Nanobody substitutions at the surface of a Paracoccus BLUF domain-containing protein

The starting design is a nanobody of 120 residues, modelled against a BLUF domain-containing protein from Paracoccus. All structures and binding outcomes here are computed predictions, and none is an experimental measurement.

Starting nanobody: EVQLVESGGGVVQPGGSLRLSCAASGFTSNHNVMSWVRQAPGKGPEWVSSIQWSTGYTLYADSVKGRFTISRDNSKNTLYLQMNSLRPEDTALYYCAKEIFEDDILDSYSSQGTLVTVSS

Target: MQLTRLIYASNHGGIKKEALDDILEESRRNNIRDDITGLLISSDEDFIQLIEGGRTVISNCFMRIMQDTRHRYINVLLTQGVDSRLFPKWSMRNVDVTNLKKDIIDKYWSKGAFDSQEMAHADIEALFLRFSDVR

Computed backbone of the complex, before any changes:
């Protein structure tokens, strides 16, 4: 089965924890239905998300994200065809950037914002590989 | 207790090959991702390659694709980097890193490094 992986960044404007929990619950419910897996990295102002699944369901999922006012200034960082999932056991895993060590934050965030402007394709993939589930 | 010990560095002529090893010990959890990182004199660290331990999924920096191969031997808890067609710009201190992601915390461990010098 040909899988599509899409990675994007967006700005949420500083949503509260309760609103984040609501986004995660909605995403998990929809992703279970559509056989989508992924990981959401959340920071004070940004989302960075990887989603993977069949071509059609990923396209439809991303169209819903583009219409969601909780996702502003959406930037597609990477889209590719893949043979296997990085997060096969997760309908949507959440990682809070405040739980990361300083050296990782300093590499990918500049002045508190996710800095994707100069990132090579492989650097973005390597970020998510760090959180991949091996169990 | 937790240790990463690398070996295999040295001096080699351009076009030559070297194989680096990194043995991991003292870890109580499965490996998630292991990586090679290099640092050339006067420059910051540069990521070289990573491998997802359980699946063997690999990634390479564009600067080394087609010349370097990352691999692992699960039975020996050892990471390898085969470096072929070496160039002077590959001269750097090479070290391995292990990243463990548990309970939403990413812990990172690094080795001391082994020097690779490519010169005629």
């Amino acid at each position: 089965m040909q899988l599509t992986r899409l990675i994007y960044a967006s700005n949420h404007g500083g949503i509260k924890k309760e609103a984040l929990d609501d986004i995660l619950e909605e995403s998990r419910r929809n992703n279970i239905r559509d056989d989508i897996t992924g990981l959401l990295i959340s920071s004070d102002e940004d989302f960075i998300q990887l989603i993977e699944g069949g071509r059609t369901v990923i396209s439809n999922c991303f169209m819903r994200i583009m219409q969601d006012t909780r996702h502003r200034y959406i930037n597609v960082l990477l889209t590719q065809g893949v043979d296997s999932r990085l997060f096969p056991k997760w309908s949507m895993r959440n990682v809070d950037v405040t739980n990361l060590k300083k050296d990782i934050i300093d590499k990918y965030w500049s002045k508190g914002a996710f800095d994707s402007q100069e990132m090579a394709h492989a650097d973005i993939e390597a970020l998510f590989l760090r959180f991949s589930d091996v169990r | 207790e937790v240790q990463l010990v690398e070996s295999g560095g040295g001096v080699v002529q351009p076009g030559g090959s070297l194989r680096l090893s990194c043995a991991a010990s003292g870890f109580t959890s499965n490996h998630n991702v292991m990586s090679w990182v290099r640092q050339a004199p006067g420059k910051g660290p540069e990521w070289v390659s990573s491998i997802q331990w359980s699946t063997g999924y690999t990634l390479y920096a564009d600067s080394v694709k087609g010349r370097f191969t990352i691999s692992r031997d699960n039975s020996k808890n050892t990471l390898y980097l085969q470096m072929n067609s070496l160039r002077p710009e590959d001269t750097a201190l090479y070290y391995c890193a292990k990243e463990i992601f548990e309970d939403d915390i990413l812990d990172s461990y690094s080795s001391q490094g082994t020097l690779v010098t490519v010169s005629s």

Residues are numbered sequentially along each chain, without an antibody numbering scheme. The nanobody sits mainly on the target's last helix and the tail that follows it. Its Val33, Gln52, Tyr57 and Leu59 gather around target Leu129, and Gln52 also hydrogen bonds to target Ser132. Binder Trp47 rests on target Ala122 and Ala126, and binder Asn32 on target Val134.

In the nanobody's third binding loop, Glu99 and Asp104 form salt bridges with target Arg130 and Arg93, respectively. Binder Phe101 lies against target Arg93, Val95 and Phe131, and binder Leu106 against target Ile104, Arg130 and Phe131. Each variant is compared with the parent sequence, meaning the best design up to that point.

1. What does Q52S/L106F do to binding? The pair is predicted to strengthen it greatly, and becomes the parent sequence. Binder Ser52 hydrogen bonds to target Asp133 in place of glutamine's contacts with Leu129 and Ser132, while Phe106 keeps leucine's partners. Elsewhere, binder His31 gains contacts with target Asp133 and Val134, and packing is lost between binder Glu99 and target Arg130 and between binder Phe101 and target Arg93. A closer fit to the tail may explain the gain, but neither substitution can be credited alone.

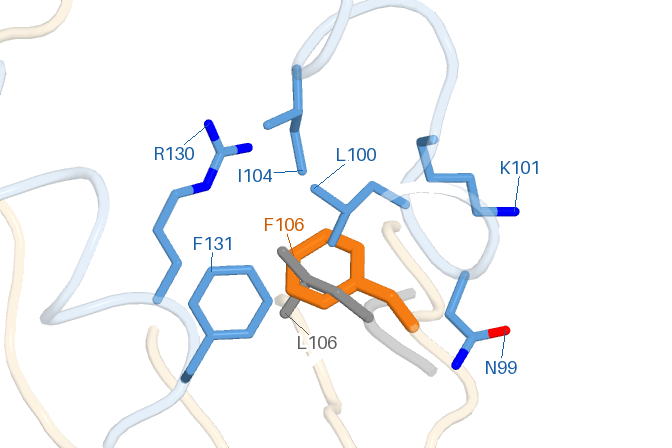
L106F beside target Ile104, Arg130 and Phe131, with the old side chain in gray, the new one in orange and target residues in blue. The close-ups each come from a single predicted structure, whose polar contacts are dashed; the discussion ignores those that don't recur across predictions.

2. How does V33A fare? This variant is predicted to bind much more weakly, so valine stays. Binder Val33 rests against target Leu129, and with alanine the nanobody has no reliable placement. Trimming the side chain probably leaves a gap in the hydrophobic cluster around that leucine.

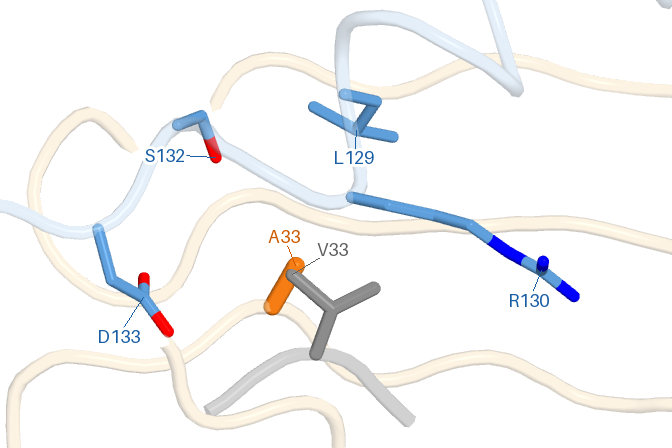
V33A with target Leu129, Arg130, Ser132 and Asp133.

3. Does E102D/D107E help or hurt? It is expected to help, and both substitutions are carried forward. Binder residue 102 keeps its salt bridge to target Arg135 with a shorter side chain. Binder Asp107 only grazes target Lys101, and Glu107 has no lasting partner. Both charges are preserved, and the contacts do not explain the gain or show which substitution supplies it.

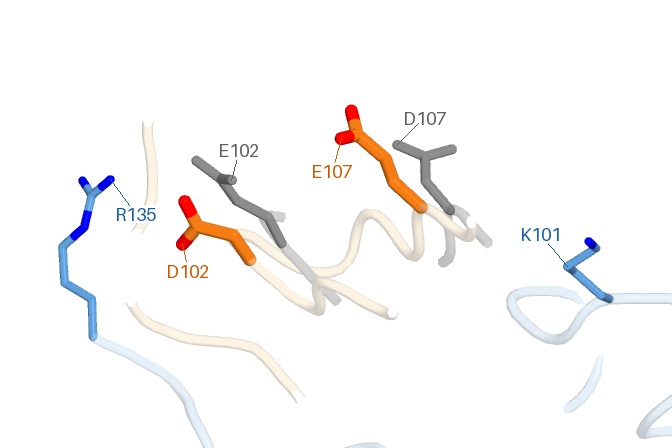
E102D/D107E with target Lys101 and Arg135.

4. What follows from S54N? Binding is predicted to weaken sharply, and the variant is dropped. Binder Ser54 hydrogen bonds to target Asp133 through both backbone and side chain, whereas the asparagine variant yields no dependable complex. Asparagine can also donate hydrogen bonds, so its greater size and different geometry are the likely difficulty.

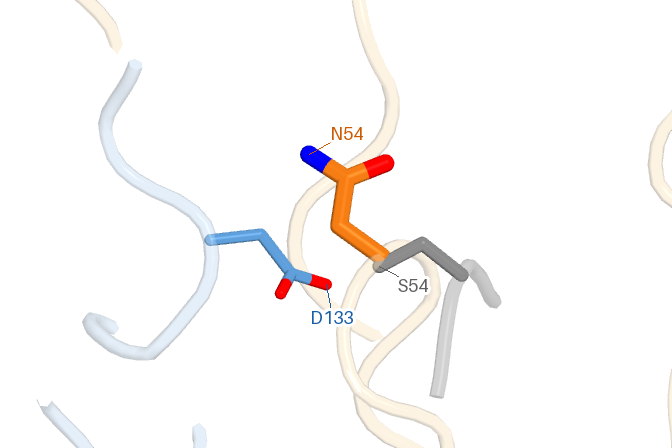
S54N beside target Asp133.

5. How does S52D/D104R compare with the parent sequence? It is predicted to bind far more weakly and is set aside. In the parent, binder Ser52 hydrogen bonds to target Asp133 and binder Asp104 pairs with target Arg93. The variant's position on the target is uncertain. Each substitution would bring like charges together, so repulsion at either site could be responsible.

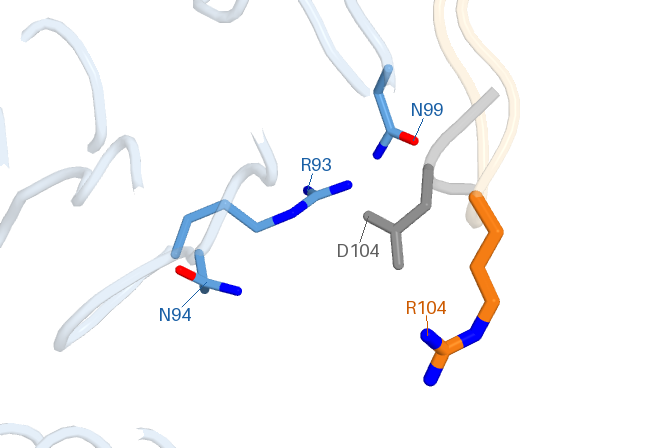
D104R laid onto the parent's pose, with target Arg93, Asn94 and Asn99.

6. What is the effect of N32R? It is expected to hurt badly, and asparagine is retained. Binder Asn32 hydrogen bonds to target Asp133 through its backbone, and no convincing arrangement emerges with arginine. A positive charge near an aspartate might seem attractive, but the long side chain may disturb the loop that presents this backbone.

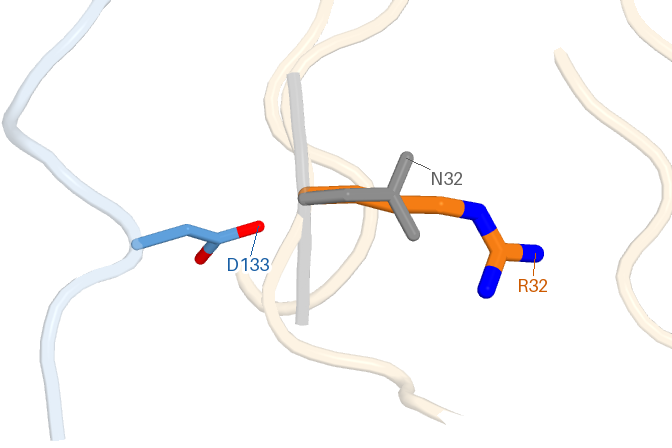
N32R beside target Asp133.

7. Which way does S52T move binding? The substitution is predicted to strengthen it and joins the parent sequence. Serine's hydrogen bond to target Asp133 gives way to threonine's packing against target Leu129 and Asp133, and the backbone bond from binder Asn32 to that aspartate is also lost. The added methyl group plausibly fills space beside the leucine well enough to outweigh those losses.

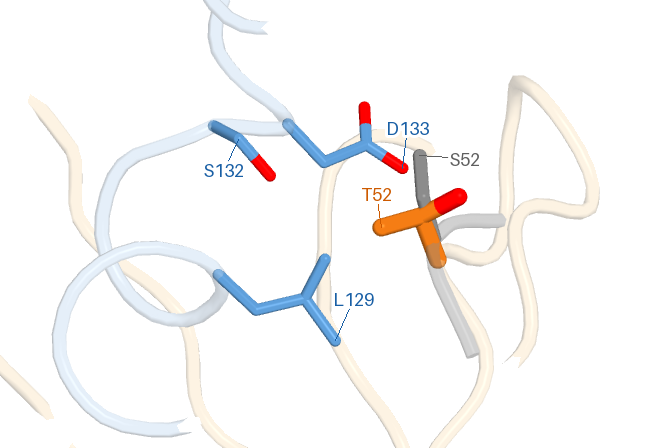
S52T with target Leu129, Ser132 and Asp133.

8. What happens with F106L? The variant is predicted to bind more tightly, so the original leucine is restored. Binder Phe106 touches target Lys101, Ile104 and Arg130, while Leu106 keeps only Arg130, so the contacts offer no clear reason for the improvement. The result suggests that the first variant owes its gain to Q52S, although the surrounding sequence has since changed.

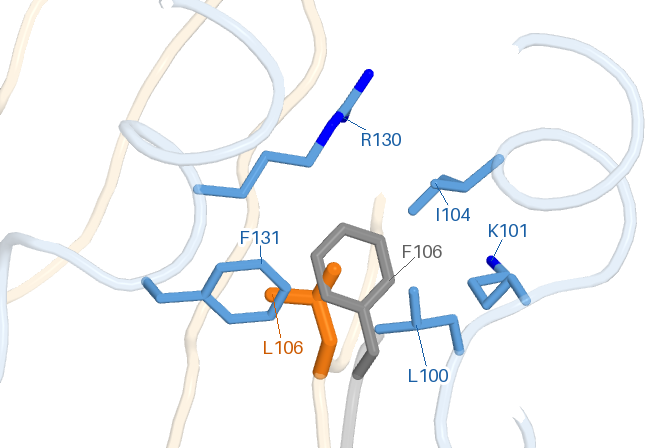
F106L with target Lys101, Ile104, Arg130 and Phe131.

9. How does N30S affect binding? Predicted binding stays about the same, and the parent sequence keeps asparagine. Binder Asn30 merely brushes target Asp133, and serine makes no persistent contact. Binder Leu106 picks up packing against target Phe131, without evident benefit. Position 30 seems to lie at the rim of the interface, where either small polar residue serves.

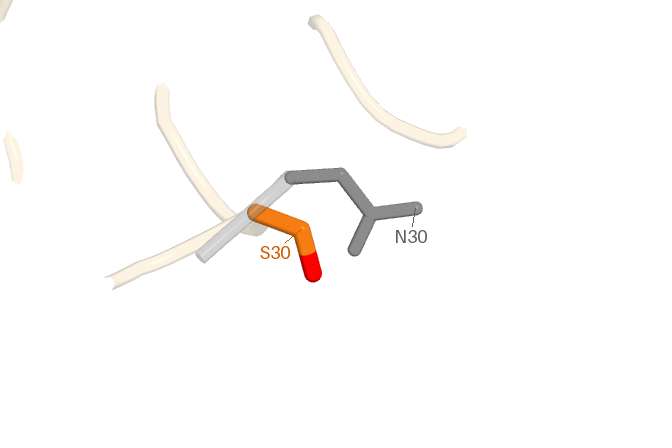
N30S, with no target residue near enough to be drawn.

10. What comes of S29R/S54R? A large loss of binding is predicted, and neither substitution is kept. Binder Ser29 has no regular partner, while Ser54 hydrogen bonds to target Asp133. With both arginines, the nanobody finds no well-defined seat. Crowding at position 54 would agree with the S54N result, though a contribution from S29R cannot be excluded.

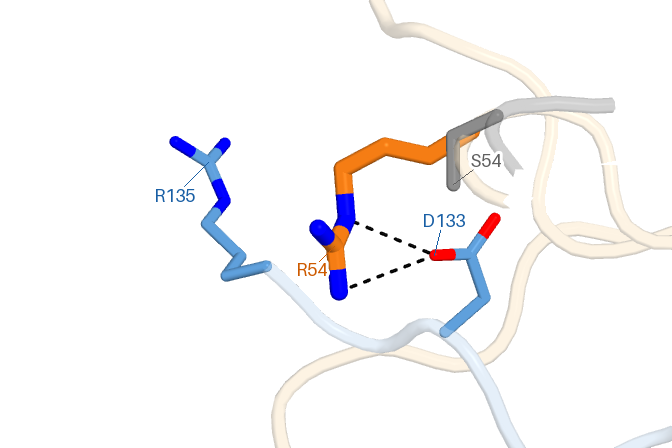
S54R with target Asp133 and Arg135.

11. Is F101Q expected to help or hurt? It is expected to hurt severely, so phenylalanine remains. The ring of binder Phe101 lies against target Val95, Phe131 and Val134, and the glutamine variant cannot be placed with confidence. A polar amide is probably a poor replacement on this hydrophobic patch, where it would shed water with little in return.

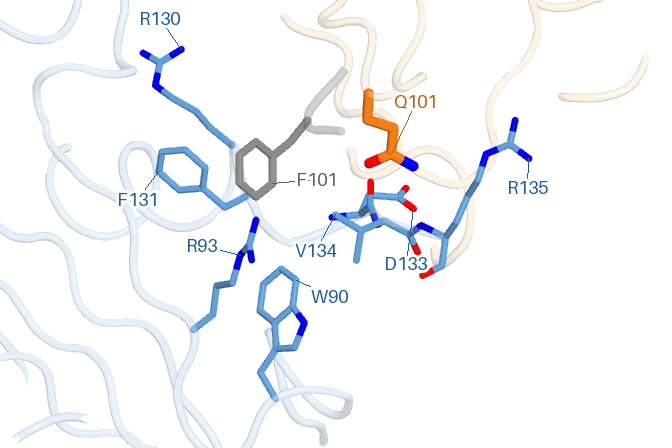
F101Q laid onto the parent's pose, with target Trp90, Arg93, Phe131 and Val134.

12. How does S29Y/H31V turn out? The pair is predicted to weaken binding greatly and is discarded. Binder Ser29 has no stable contact to lose, but His31 hydrogen bonds to target Asp133 and the backbone of Val134, and lies along the tail from Asp133 to Arg135. The variant gives no trustworthy pose. Valine's side chain cannot make those bonds, which is a likely cause, although the tyrosine may also matter.

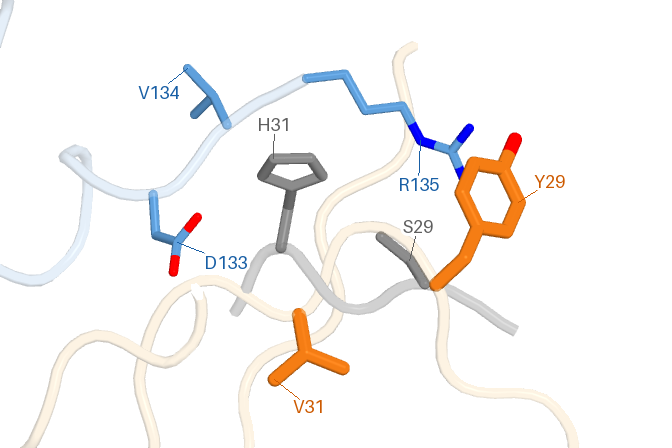
S29Y/H31V laid onto the parent's pose, with target Asp133, Val134 and Arg135.

13. What does N32D do? This variant is predicted to bind much more weakly, leaving the parent sequence unchanged. Binder Asn32 now makes only glancing contact with target Asp133, yet with aspartate the complex becomes uncertain. The two side chains are similar in size, which points to repulsion from Asp133 or an altered loop shape.

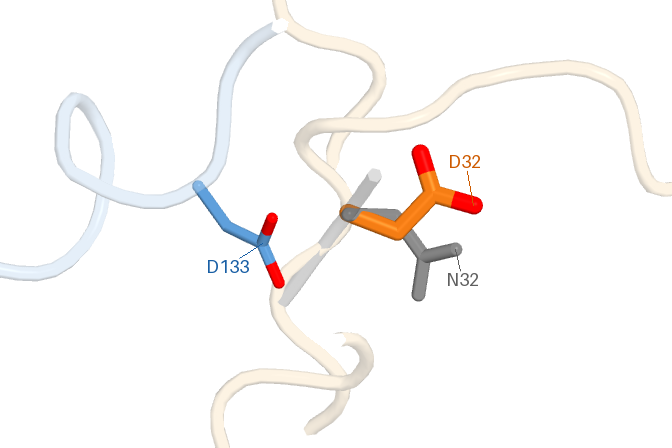
N32D laid onto the parent's pose, beside target Asp133.

14. Where does F101S leave binding? It is predicted to be far weaker, and the substitution is rejected. Binder Phe101 covers target Val95, Phe131 and Val134, whereas the serine variant settles into no clear binding mode. Being small and polar, serine presumably supplies neither the reach nor the nonpolar surface that this patch needs.

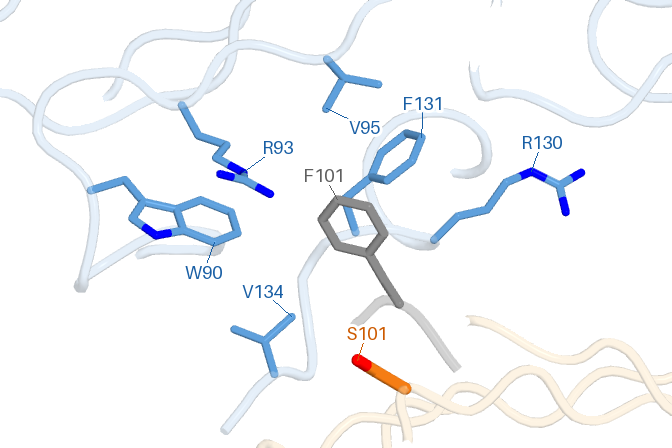
F101S laid onto the parent's pose, with target Trp90, Val95, Phe131 and Val134.

15. What is the outcome of S50Y/F101I? Together they are expected to hurt a great deal, and are not carried forward. Binder Ser50 lightly touches target Leu129, Phe101 occupies the hydrophobic patch, and the variant has no reliable pose. Tyrosine may crowd the cluster around the leucine, or isoleucine, though hydrophobic, may fail to match a flat ring. This variant cannot separate those possibilities.

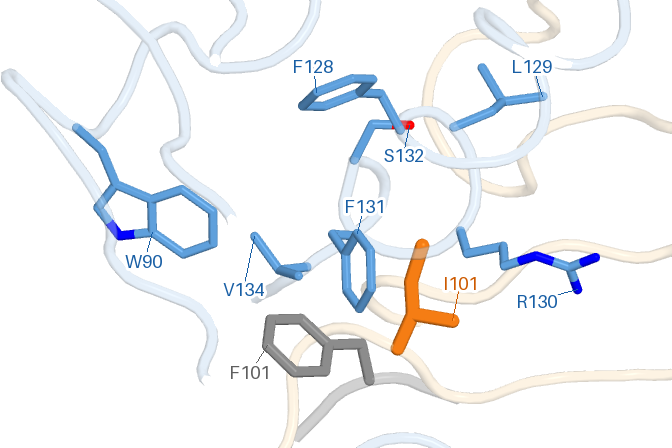
F101I laid onto the parent's pose, with target Trp90, Leu129, Phe131 and Val134.

16. How does H31M perform? It is predicted to weaken binding substantially, so histidine stays. Binder His31 both packs and hydrogen bonds at target Asp133 and Val134, while the methionine variant lacks a convincing placement. Methionine offers bulk without the ring's polar nitrogens. As with the variant containing H31V, the inference is that hydrophobic contact alone does not suit this position.

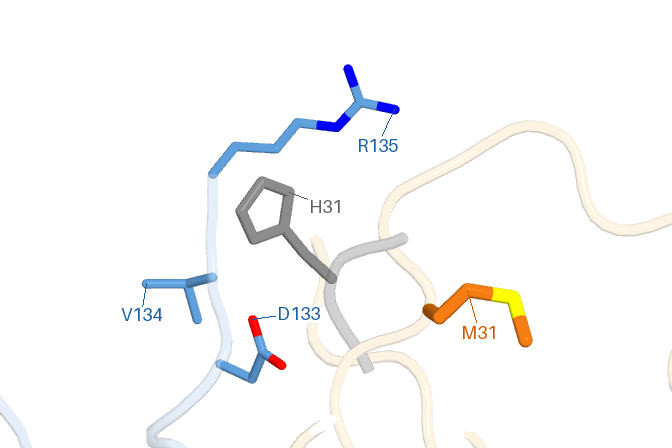
H31M laid onto the parent's pose, with target Asp133, Val134 and Arg135.

The best design overall is variant 8, which differs from the start by Q52T/E102D/D107E. It is predicted to bind far more tightly than the starting nanobody, and its interface is modelled with confidence.

Final nanobody: EVQLVESGGGVVQPGGSLRLSCAASGFTSNHNVMSWVRQAPGKGPEWVSSITWSTGYTLYADSVKGRFTISRDNSKNTLYLQMNSLRPEDTALYYCAKEIFDDDILESYSSQGTLVTVSS

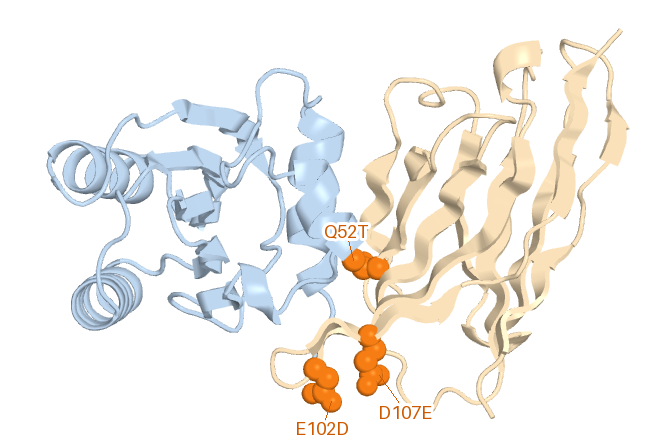
The whole final complex, with the target in pale blue, the binder in pale orange and the side chains of Q52T/E102D/D107E as orange spheres.

Against this target, the predictions favor a binder that surrounds the tail's Asp133 with compact hydrogen-bonding groups: histidine at binder position 31, serine at 54 and the backbone of residues 53 and 54. They also favor close nonpolar packing, with binder Val33, Thr52, Tyr57 and Leu59 around target Leu129, binder Trp47 farther along the helix, and binder Phe101 on target Val95, Phe131 and Val134. Threonine is preferred to serine at binder position 52, and leucine to phenylalanine at 106. Acidic residues at binder positions 99 and 104 complement target Arg130 and Arg93, and binder Asp102 and Glu107 are favored as a pair.

On the binder, the predictions argue against shrinking Val33, enlarging Ser54, making position 101 polar, replacing His31 with a nonpolar residue, or putting arginine or aspartate at 32. Placing like charges opposite target Asp133 and Arg93 together is also disfavored.